# Designing a nanobody against a Legionella coiled-coil protein

The target was a coiled-coil protein from Legionella.

Target sequence, possibly one domain of the protein: MSRFPNKTHHELRQYFKKLSLEQLNEQNCFYGQHFENLEDKLDECNQALVTEIRHRHILQEQKNNHELTYDSVVESEQGFRLSLESLNDITDHSERFLARKSIGISPMELYNQKLSDISTPMYQSNLMIEHLTKRLDDLTKKKSGAISELKILNSIIQEKEQLIRSSQLVREYSK

Starting nanobody, numbered sequentially along its chain, as is the target: DVQLVESGGGLVQPGGSLRLSCAASESLFHNNVYAWYRQGPGEQRELVAVIDRQGSTFYADSVKGRFTISRDNAKNMVYLLMSNLRPEDTAVYYCNRFDPGPWGQGTQVTVSS

Predicted structure:
Amino acid sequence: MSRFPNKTHHELRQYFKKLSLEQLNEQNCFYGQHFENLEDKLDECNQALVTEIRHRHILQEQKNNHELTYDSVVESEQGFRLSLESLNDITDHSERFLARKSIGISPMELYNQKLSDISTPMYQSNLMIEHLTKRLDDLTKKKSGAISELKILNSIIQEKEQLIRSSQLVREYSK
Amino acid sequence: DVQLVESGGGLVQPGGSLRLSCAASESLFHNNVYAWYRQGPGEQRELVAVIDRQGSTFYADSVKGRFTISRDNAKNMVYLLMSNLRPEDTAVYYCNRFDPGPWGQGTQVTVSS
Repeated sequence: MSRFPNKTHHELRQYFKKLSLEQLNEQNCFYGQHFENLEDKLDECNQALVTEIRHRHILQEQKNNHELTYDSVVESEQGFRLSLESLNDITDHSERFLARKSIGISPMELYNQKLSDISTPMYQSNLMIEHLTKRLDDLTKKKSGAISELKILNSIIQEKEQLIRSSQLVREYSK
Repeated sequence: DVQLVESGGGLVQPGGSLRLSCAASESLFHNNVYAWYRQGPGEQRELVAVIDRQGSTFYADSVKGRFTISRDNAKNMVYLLMSNLRPEDTAVYYCNRFDPGPWGQGTQVTVSS
């Protein structure tokens, strides 16, 4: 969230008011470093998200192309089943065994295996996109919180600078 | 919630150009990845282009070299400049921050003689 997630704006003002102007300027420097870190993390998260969206798109195209073969696979499966039935016409045991081996595995089974091989990394990619999206929202909330805290800090710096100038003017006139 | 409003669609002849606009609600714009999608008649919605917060892009092969995605962080706008339009580019175009909705109404682009 922010650097001070457990403080109200009033509590944070009271905390900063207790600091010297030098300490407040050091806090301002810490916010500068904090924003640089948040910007780097936002950039990394953005790039990771685009990379994963690209990856999912490629997988989706592979899945679409694979699904276009379905009707051809159904026809091949019918041929596969007929080949299995023709084994009943082979009386020699060794010949039937070798014929069965040459038929291979079901075209529909191969189709489903490749579909699974595409779908598993698609599922993982969807989970990563969800994670990166949540991380992007979290980083955004941290940045917004830090902006609010910095506004309070700068307000207190201005108040202390004004008090110092006013005190110098009073001392000059008292002399 | 983010609200994304698409505009700039219309009827155009083959070979023509259009620029689509996407207006985003302000608070999350600068940090986010944006994308354009499209859905033609009887088709599934497909990715067209993606842009990250630094302007790095990715394009679907079907539009690469003809379409340009861009963003204006000062105006909270995402654009899609479409050039050399073809009848197969006819679709409703959607702007989205995240792949799973919510989706806006989109903007219709029709490429016809």

The structures and binding effects described here were computed, and experiments would be needed to confirm them.

## 1. Mutant S56T

The S56T mutation in the nanobody's CDR2 was predicted to be beneficial. Neither serine nor threonine made a persistent contact with the target, so the contacts did not explain the gain. Threonine keeps the hydroxyl group and adds a branch that suits extended backbone, which may have steadied this part of the nanobody. The mutant became the baseline.

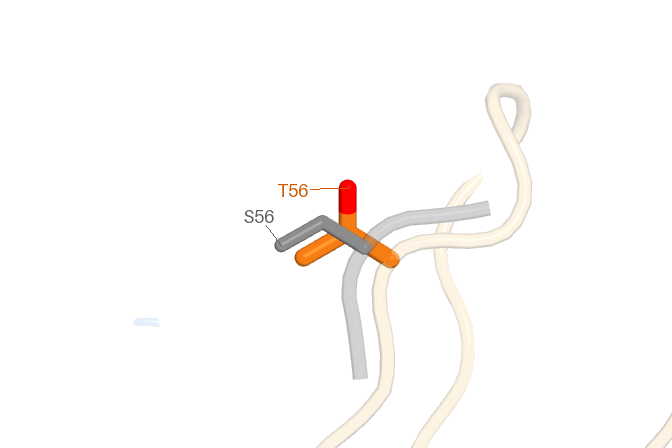
The S56T site, with no target residue near enough to draw; close-ups show the old side chain in gray, the new one in orange and target residues in blue. In every panel, a dashed line is a polar contact in that particular model; only those that persist from model to model count as bonds in the text.

## 2. Mutant Q54F

With Q54F, also in CDR2, the modelled interface deteriorated sharply. The baseline glutamine formed a hydrogen bond to target D43, whereas the mutant could not be placed reliably on the target. Phenylalanine has no hydrogen-bond donor in its side chain, and a bulky nonpolar ring was probably a poor neighbor for the carboxylate. Q54 was retained.

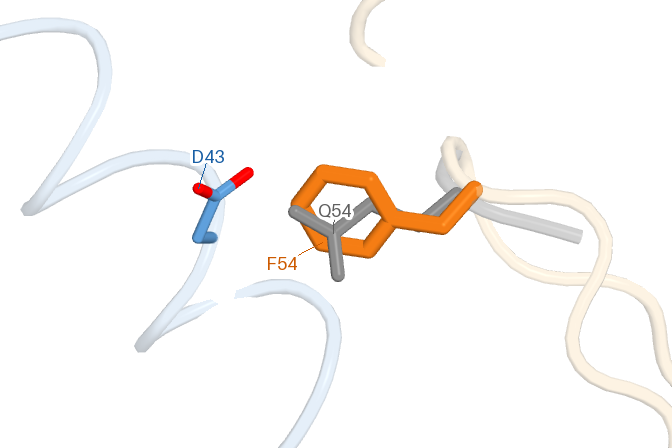
Q54F laid onto the baseline pose, beside target D43.

## 3. Mutant R53Y

The CDR2 mutant R53Y was predicted to bind far worse. In the baseline, R53 formed salt bridges with target E39 and D43, lay against target L42 and N46, and hydrogen-bonded to N46 through the backbone. It also sat near the like charge of target K143. No dependable binding geometry emerged with tyrosine. Any relief from repulsion by K143 was apparently outweighed by losing the positive charge that matched the acidic patch.

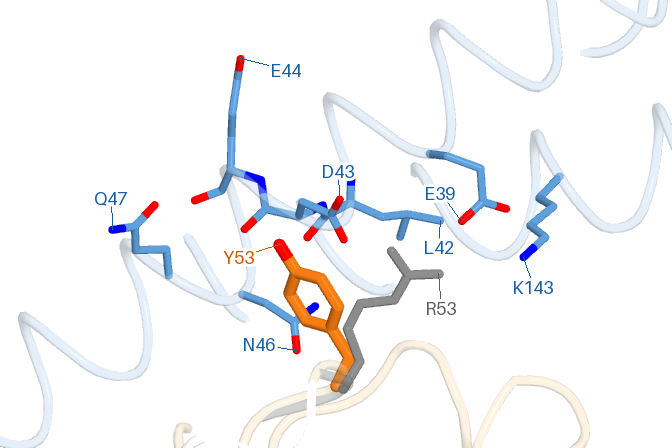
R53Y superimposed on the baseline pose, with target E39, L42, D43, E44, N46, Q47 and K143.

## 4. Mutant R53K

R53K was computed to be strongly unfavorable. Lysine preserved the charge that had paired with target E39 and D43, yet the model did not settle on a bound arrangement. Arginine reaches farther, and its flat guanidinium group donates hydrogen bonds in several directions. The result suggested that bridging these carboxylates depended on reach and shape as well as charge.

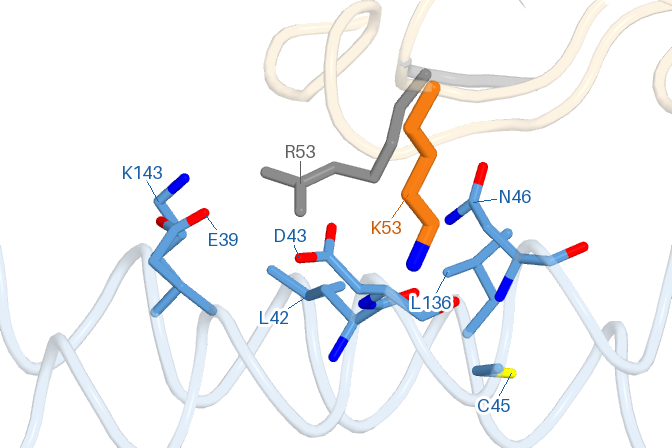
R53K overlaid on the baseline pose, among target E39, L42, D43, C45, N46, L136 and K143.

## 5. Mutant R97N

In CDR3, R97N was predicted to be highly deleterious. The baseline arginine formed a salt bridge with target D137, and with asparagine the nanobody's placement became uncertain. Being neutral and much shorter, asparagine could not supply the ion pair and probably fell short of the aspartate altogether. The baseline kept R97.

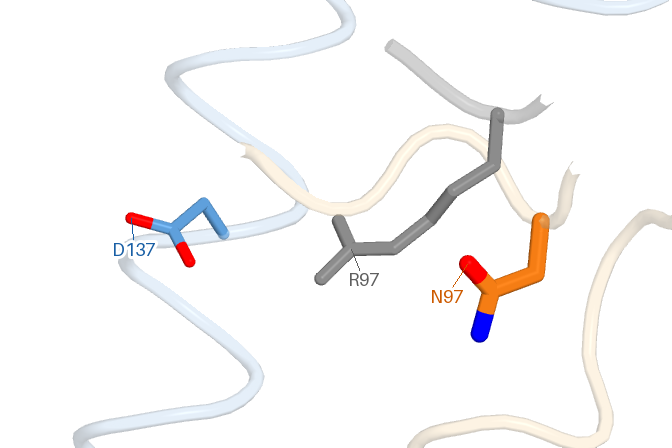
R97N near target D137.

## 6. Mutant R53I

The R53I mutant was expected to be a much weaker binder, and no trustworthy complex was obtained for it. Isoleucine might in principle have replaced some of the nonpolar contact between the arginine's stem and target L42. However, it offered nothing to target E39 or D43, so hydrophobic contact alone seemed an inadequate substitute for the salt bridges.

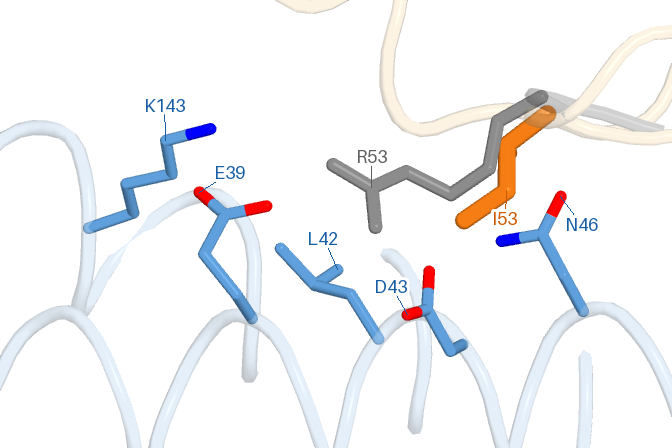
R53I placed on the baseline pose, with target E39, L42, D43, N46 and K143.

## 7. Mutant N32L

The modelled interface deteriorated severely with N32L in CDR1. N32 had rested against target L136, while the mutant's binding mode was unresolved. Leucine might seem a natural partner for another leucine, so this contact did not account for the loss. The asparagine's amide may have helped shape the loop, or the larger side chain may not have fitted.

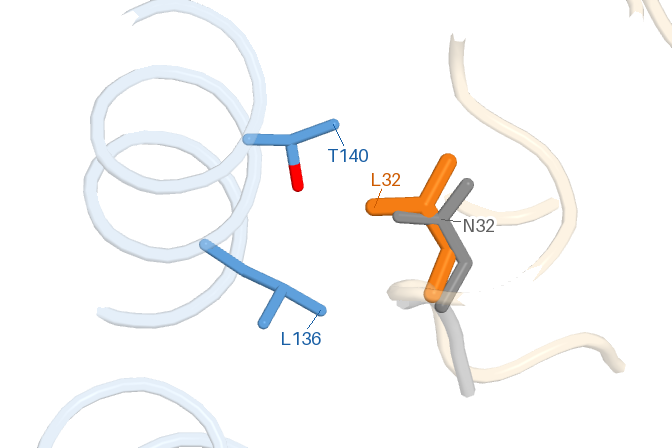
N32L alongside target L136 and T140.

## 8. Mutant D52H

D52H in CDR2 was computed to be very unfavorable. The aspartate had lain against target N46, and the histidine mutant had no well-defined position on the target. An imidazole ring needs more room than a carboxylate and may have crowded the helix. Removing the negative charge could also have disturbed the loop that presented the nanobody's neighboring R53.

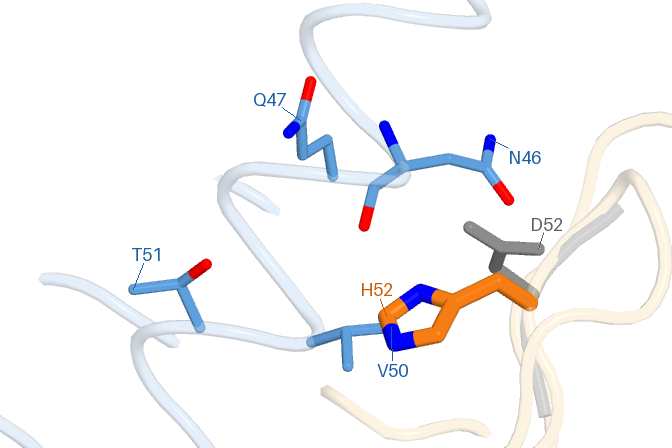
D52H laid onto the baseline pose, facing target N46, Q47, V50 and T51.

## 9. Mutant N31A

The CDR1 mutation N31A was predicted to be strongly deleterious. Baseline N31 touched target L42, made a backbone hydrogen bond to target N46 and also hydrogen-bonded to target K143. With alanine, the complex could not be modelled with any certainty. Since the backbone groups remained available, the likelier cause was the loss of a side chain able to reach L42 and accept a hydrogen bond from K143.

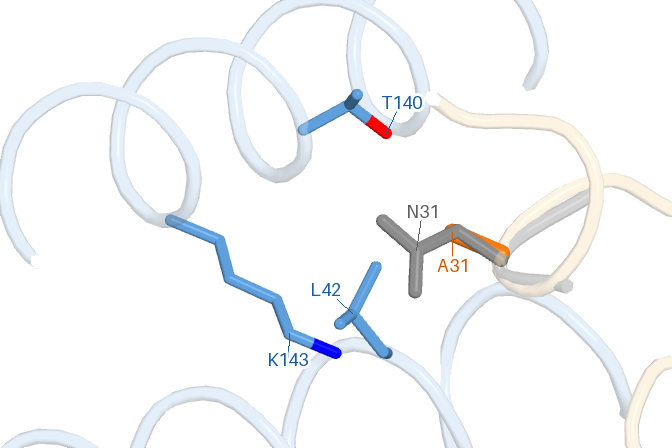
N31A superimposed on the baseline pose, with target L42, T140 and K143.

## 10. Mutant H30Y

Mutant H30Y, again in CDR1, was predicted to bind much worse. The histidine had formed a hydrogen bond with target K143, but the mutant yielded no convincing bound structure. Tyrosine can also hydrogen-bond, although its hydroxyl lies considerably farther from the backbone than the ring nitrogens of histidine. It may therefore have overshot the lysine or been too large for the site.

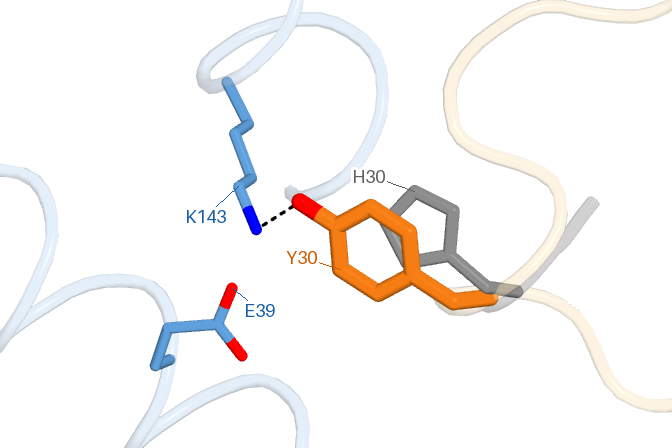
H30Y near target E39 and K143.

## 11. Mutant L28I

L28I in CDR1 was expected to give a far weaker binder. L28 had nestled against target T140 and S144, and its replacement left the nanobody's orientation in doubt. The two isomers are similar in volume and hydrophobicity, which pointed to shape as the cause. Isoleucine branches closer to the backbone, and this may have altered either the loop or its fit against the helix.

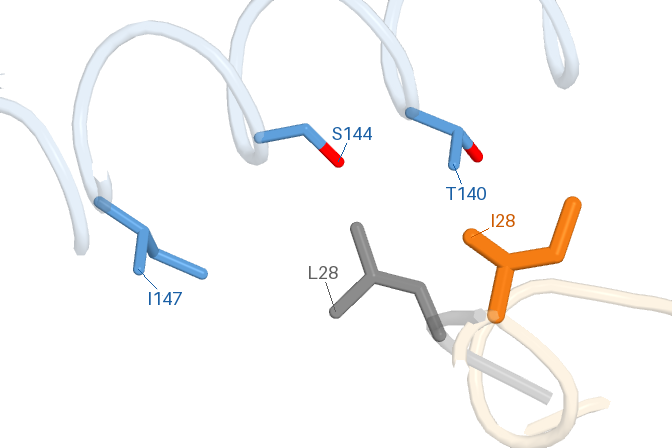
L28I beside target T140, S144 and I147.

## 12. Mutant F58L

At the end of CDR2, F58L was computed to be highly unfavorable. The phenylalanine had lain against target R54 and H57, whereas no reliable arrangement was found with leucine. An aromatic ring offers a flat face to arginine and histidine side chains. Leucine preserved the nonpolar character but probably could not reproduce that fit.

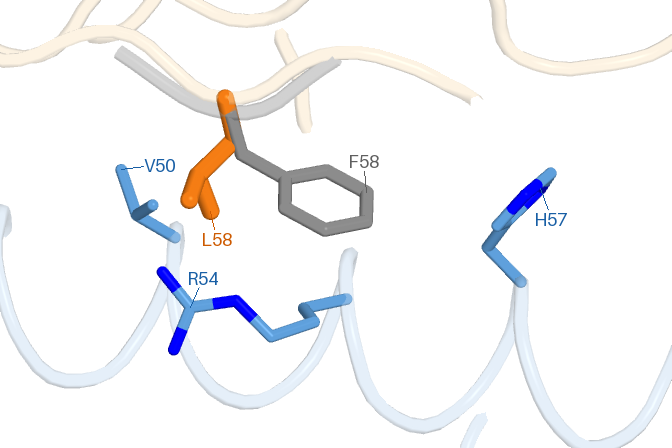
F58L overlaid on the baseline pose, with target V50, R54 and H57.

## 13. Mutant F58W

With F58W, the nanobody was predicted to bind far worse. Tryptophan kept an aromatic surface for target R54 and H57, yet the way this mutant met the target remained uncertain. Its fused rings may have been too broad for the space. Taken with F58L, the result suggested that both flatness and size mattered, and F58 stayed in the baseline.

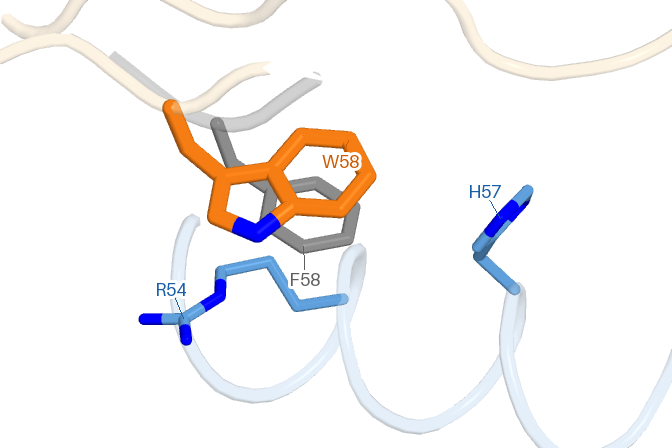
F58W next to target R54 and H57.

## 14. Mutant N31E

N31E was predicted to be roughly neutral. Glutamate preserved the contact with target L42 and the backbone hydrogen bond to target N46. It also lay against target K143, forming a salt bridge where asparagine had made a hydrogen bond. However, its charge came close to that of target E39, and the nanobody's H30 lost its own hydrogen bond to K143.

These gains and losses plausibly cancelled. Unlike alanine, both asparagine and glutamate could engage the lysine, which may explain why either was tolerated. The baseline kept N31.

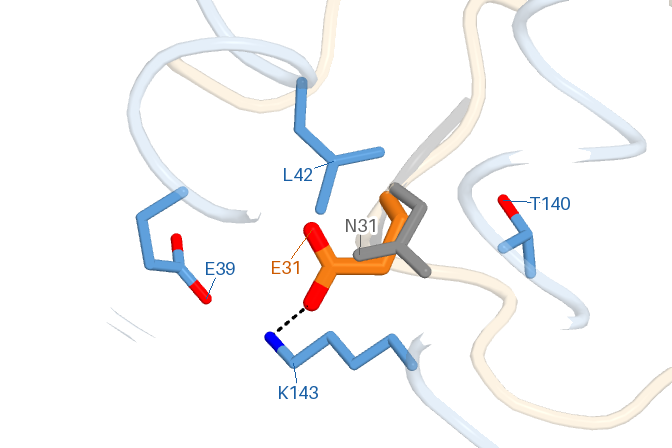
N31E among target E39, L42, T140 and K143.

## 15. Mutant R97H

The R97H mutation was predicted to be severely deleterious. The baseline's salt bridge to target D137 gave way to a complex too uncertain to interpret. Histidine is shorter than arginine and mostly uncharged at neutral pH. As with R97N, a polar side chain seemed insufficient without the length and positive charge needed to pair with D137.

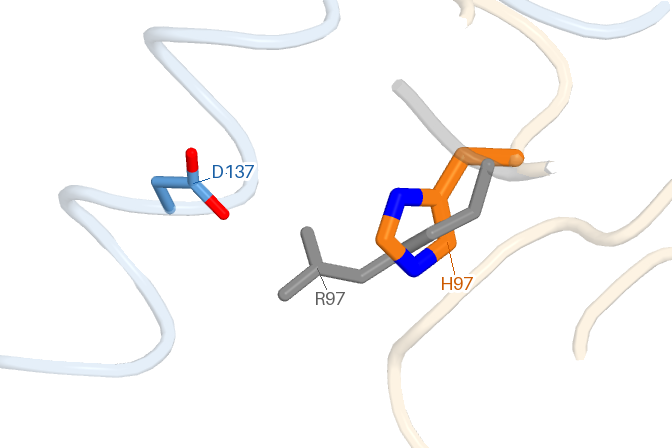
R97H placed on the baseline pose, opposite target D137.

## 16. Mutant R53N

R53N caused the modelled interface to deteriorate greatly, leaving no credible bound geometry. Asparagine could donate hydrogen bonds, but it lacked the charge and reach with which arginine had engaged target E39 and D43. Aromatic, aliphatic, amide and even lysine replacements had all fared badly, suggesting a specific need for the guanidinium group on its long stem.

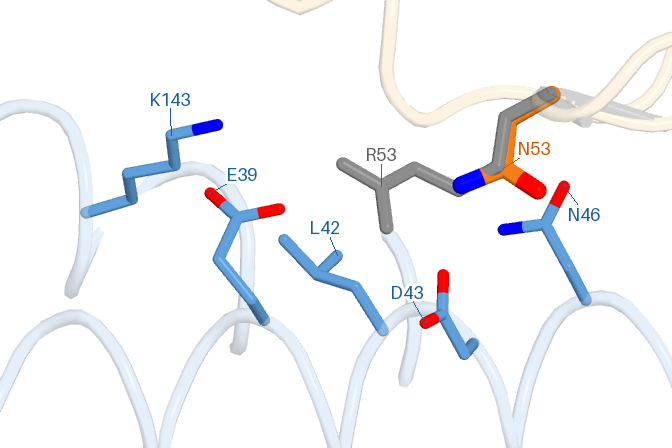
R53N laid onto the baseline pose, with target E39, L42, D43, N46 and K143.

## 17. Mutant Q54N

The Q54N mutant was expected to be a stronger binder than the baseline. Asparagine maintained the hydrogen bond to target D43, which phenylalanine could not have made. Elsewhere, the nanobody's framework E46 came near target E61, a pairing of like charges that would not be expected to help. The contacts therefore did not explain the gain, although a shorter, less flexible amide may have held the same bond at a lower entropic cost. This mutation was carried forward.

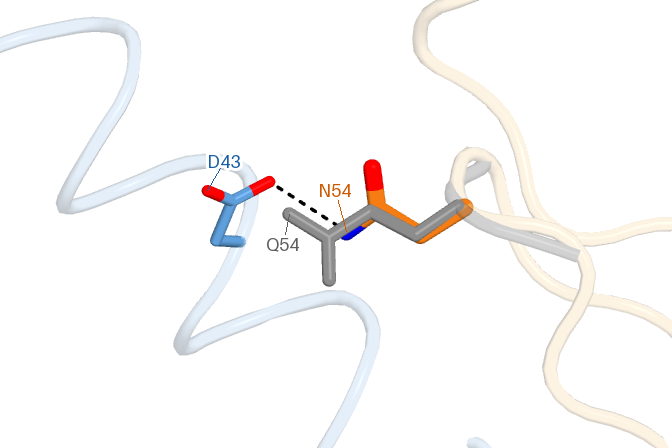
Q54N beside target D43.

## The resulting design and what the target favored

The best design combined S56T and Q54N. It was predicted to bind far better than the starting nanobody, and its interface was modelled with confidence.

Final sequence: DVQLVESGGGLVQPGGSLRLSCAASESLFHNNVYAWYRQGPGEQRELVAVIDRNGTTFYADSVKGRFTISRDNAKNMVYLLMSNLRPEDTAVYYCNRFDPGPWGQGTQVTVSS

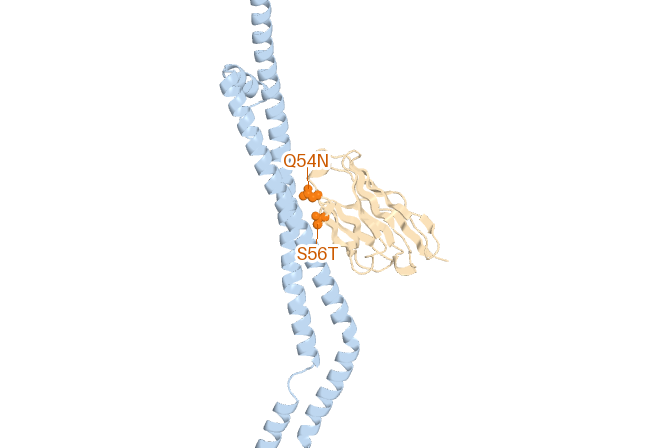
The whole final complex, with the target in pale blue, the nanobody in pale orange and the side chains that differ from the start as orange spheres.

The predictions favored arginines facing the target's acidic residues, with nanobody R53 bridging E39 and D43 and nanobody R97 pairing with D137. Target D43 was also well served by a short amide at nanobody position 54. Target K143 favored hydrogen-bond acceptors, supplied by nanobody H30 and N31, and glutamate at position 31 offered no net advantage. Threonine was preferred to serine at nanobody position 56, despite making no lasting contact.

Elsewhere, the models favored closely fitting shapes: nanobody L28 against target T140 and S144, nanobody D52 against target N46, and nanobody F58 against target R54 and H57. Asparagine was also preferred to leucine at nanobody position 32. The nanobody's V33, L47 and V50 covered the helical stretch containing target L49, V50, I53 and H57, while its Y37 and D99 provided polar partners for target R56. These last five nanobody positions were not mutated, so their preferences remained untested.

The predictions argued against replacing either interface arginine, stripping the polar group from positions 31 or 54, or adding bulk at positions 30, 52 or 58. They also warned against assuming that similar residues were interchangeable, since R53K, L28I and F58W were all computed to be strongly unfavorable.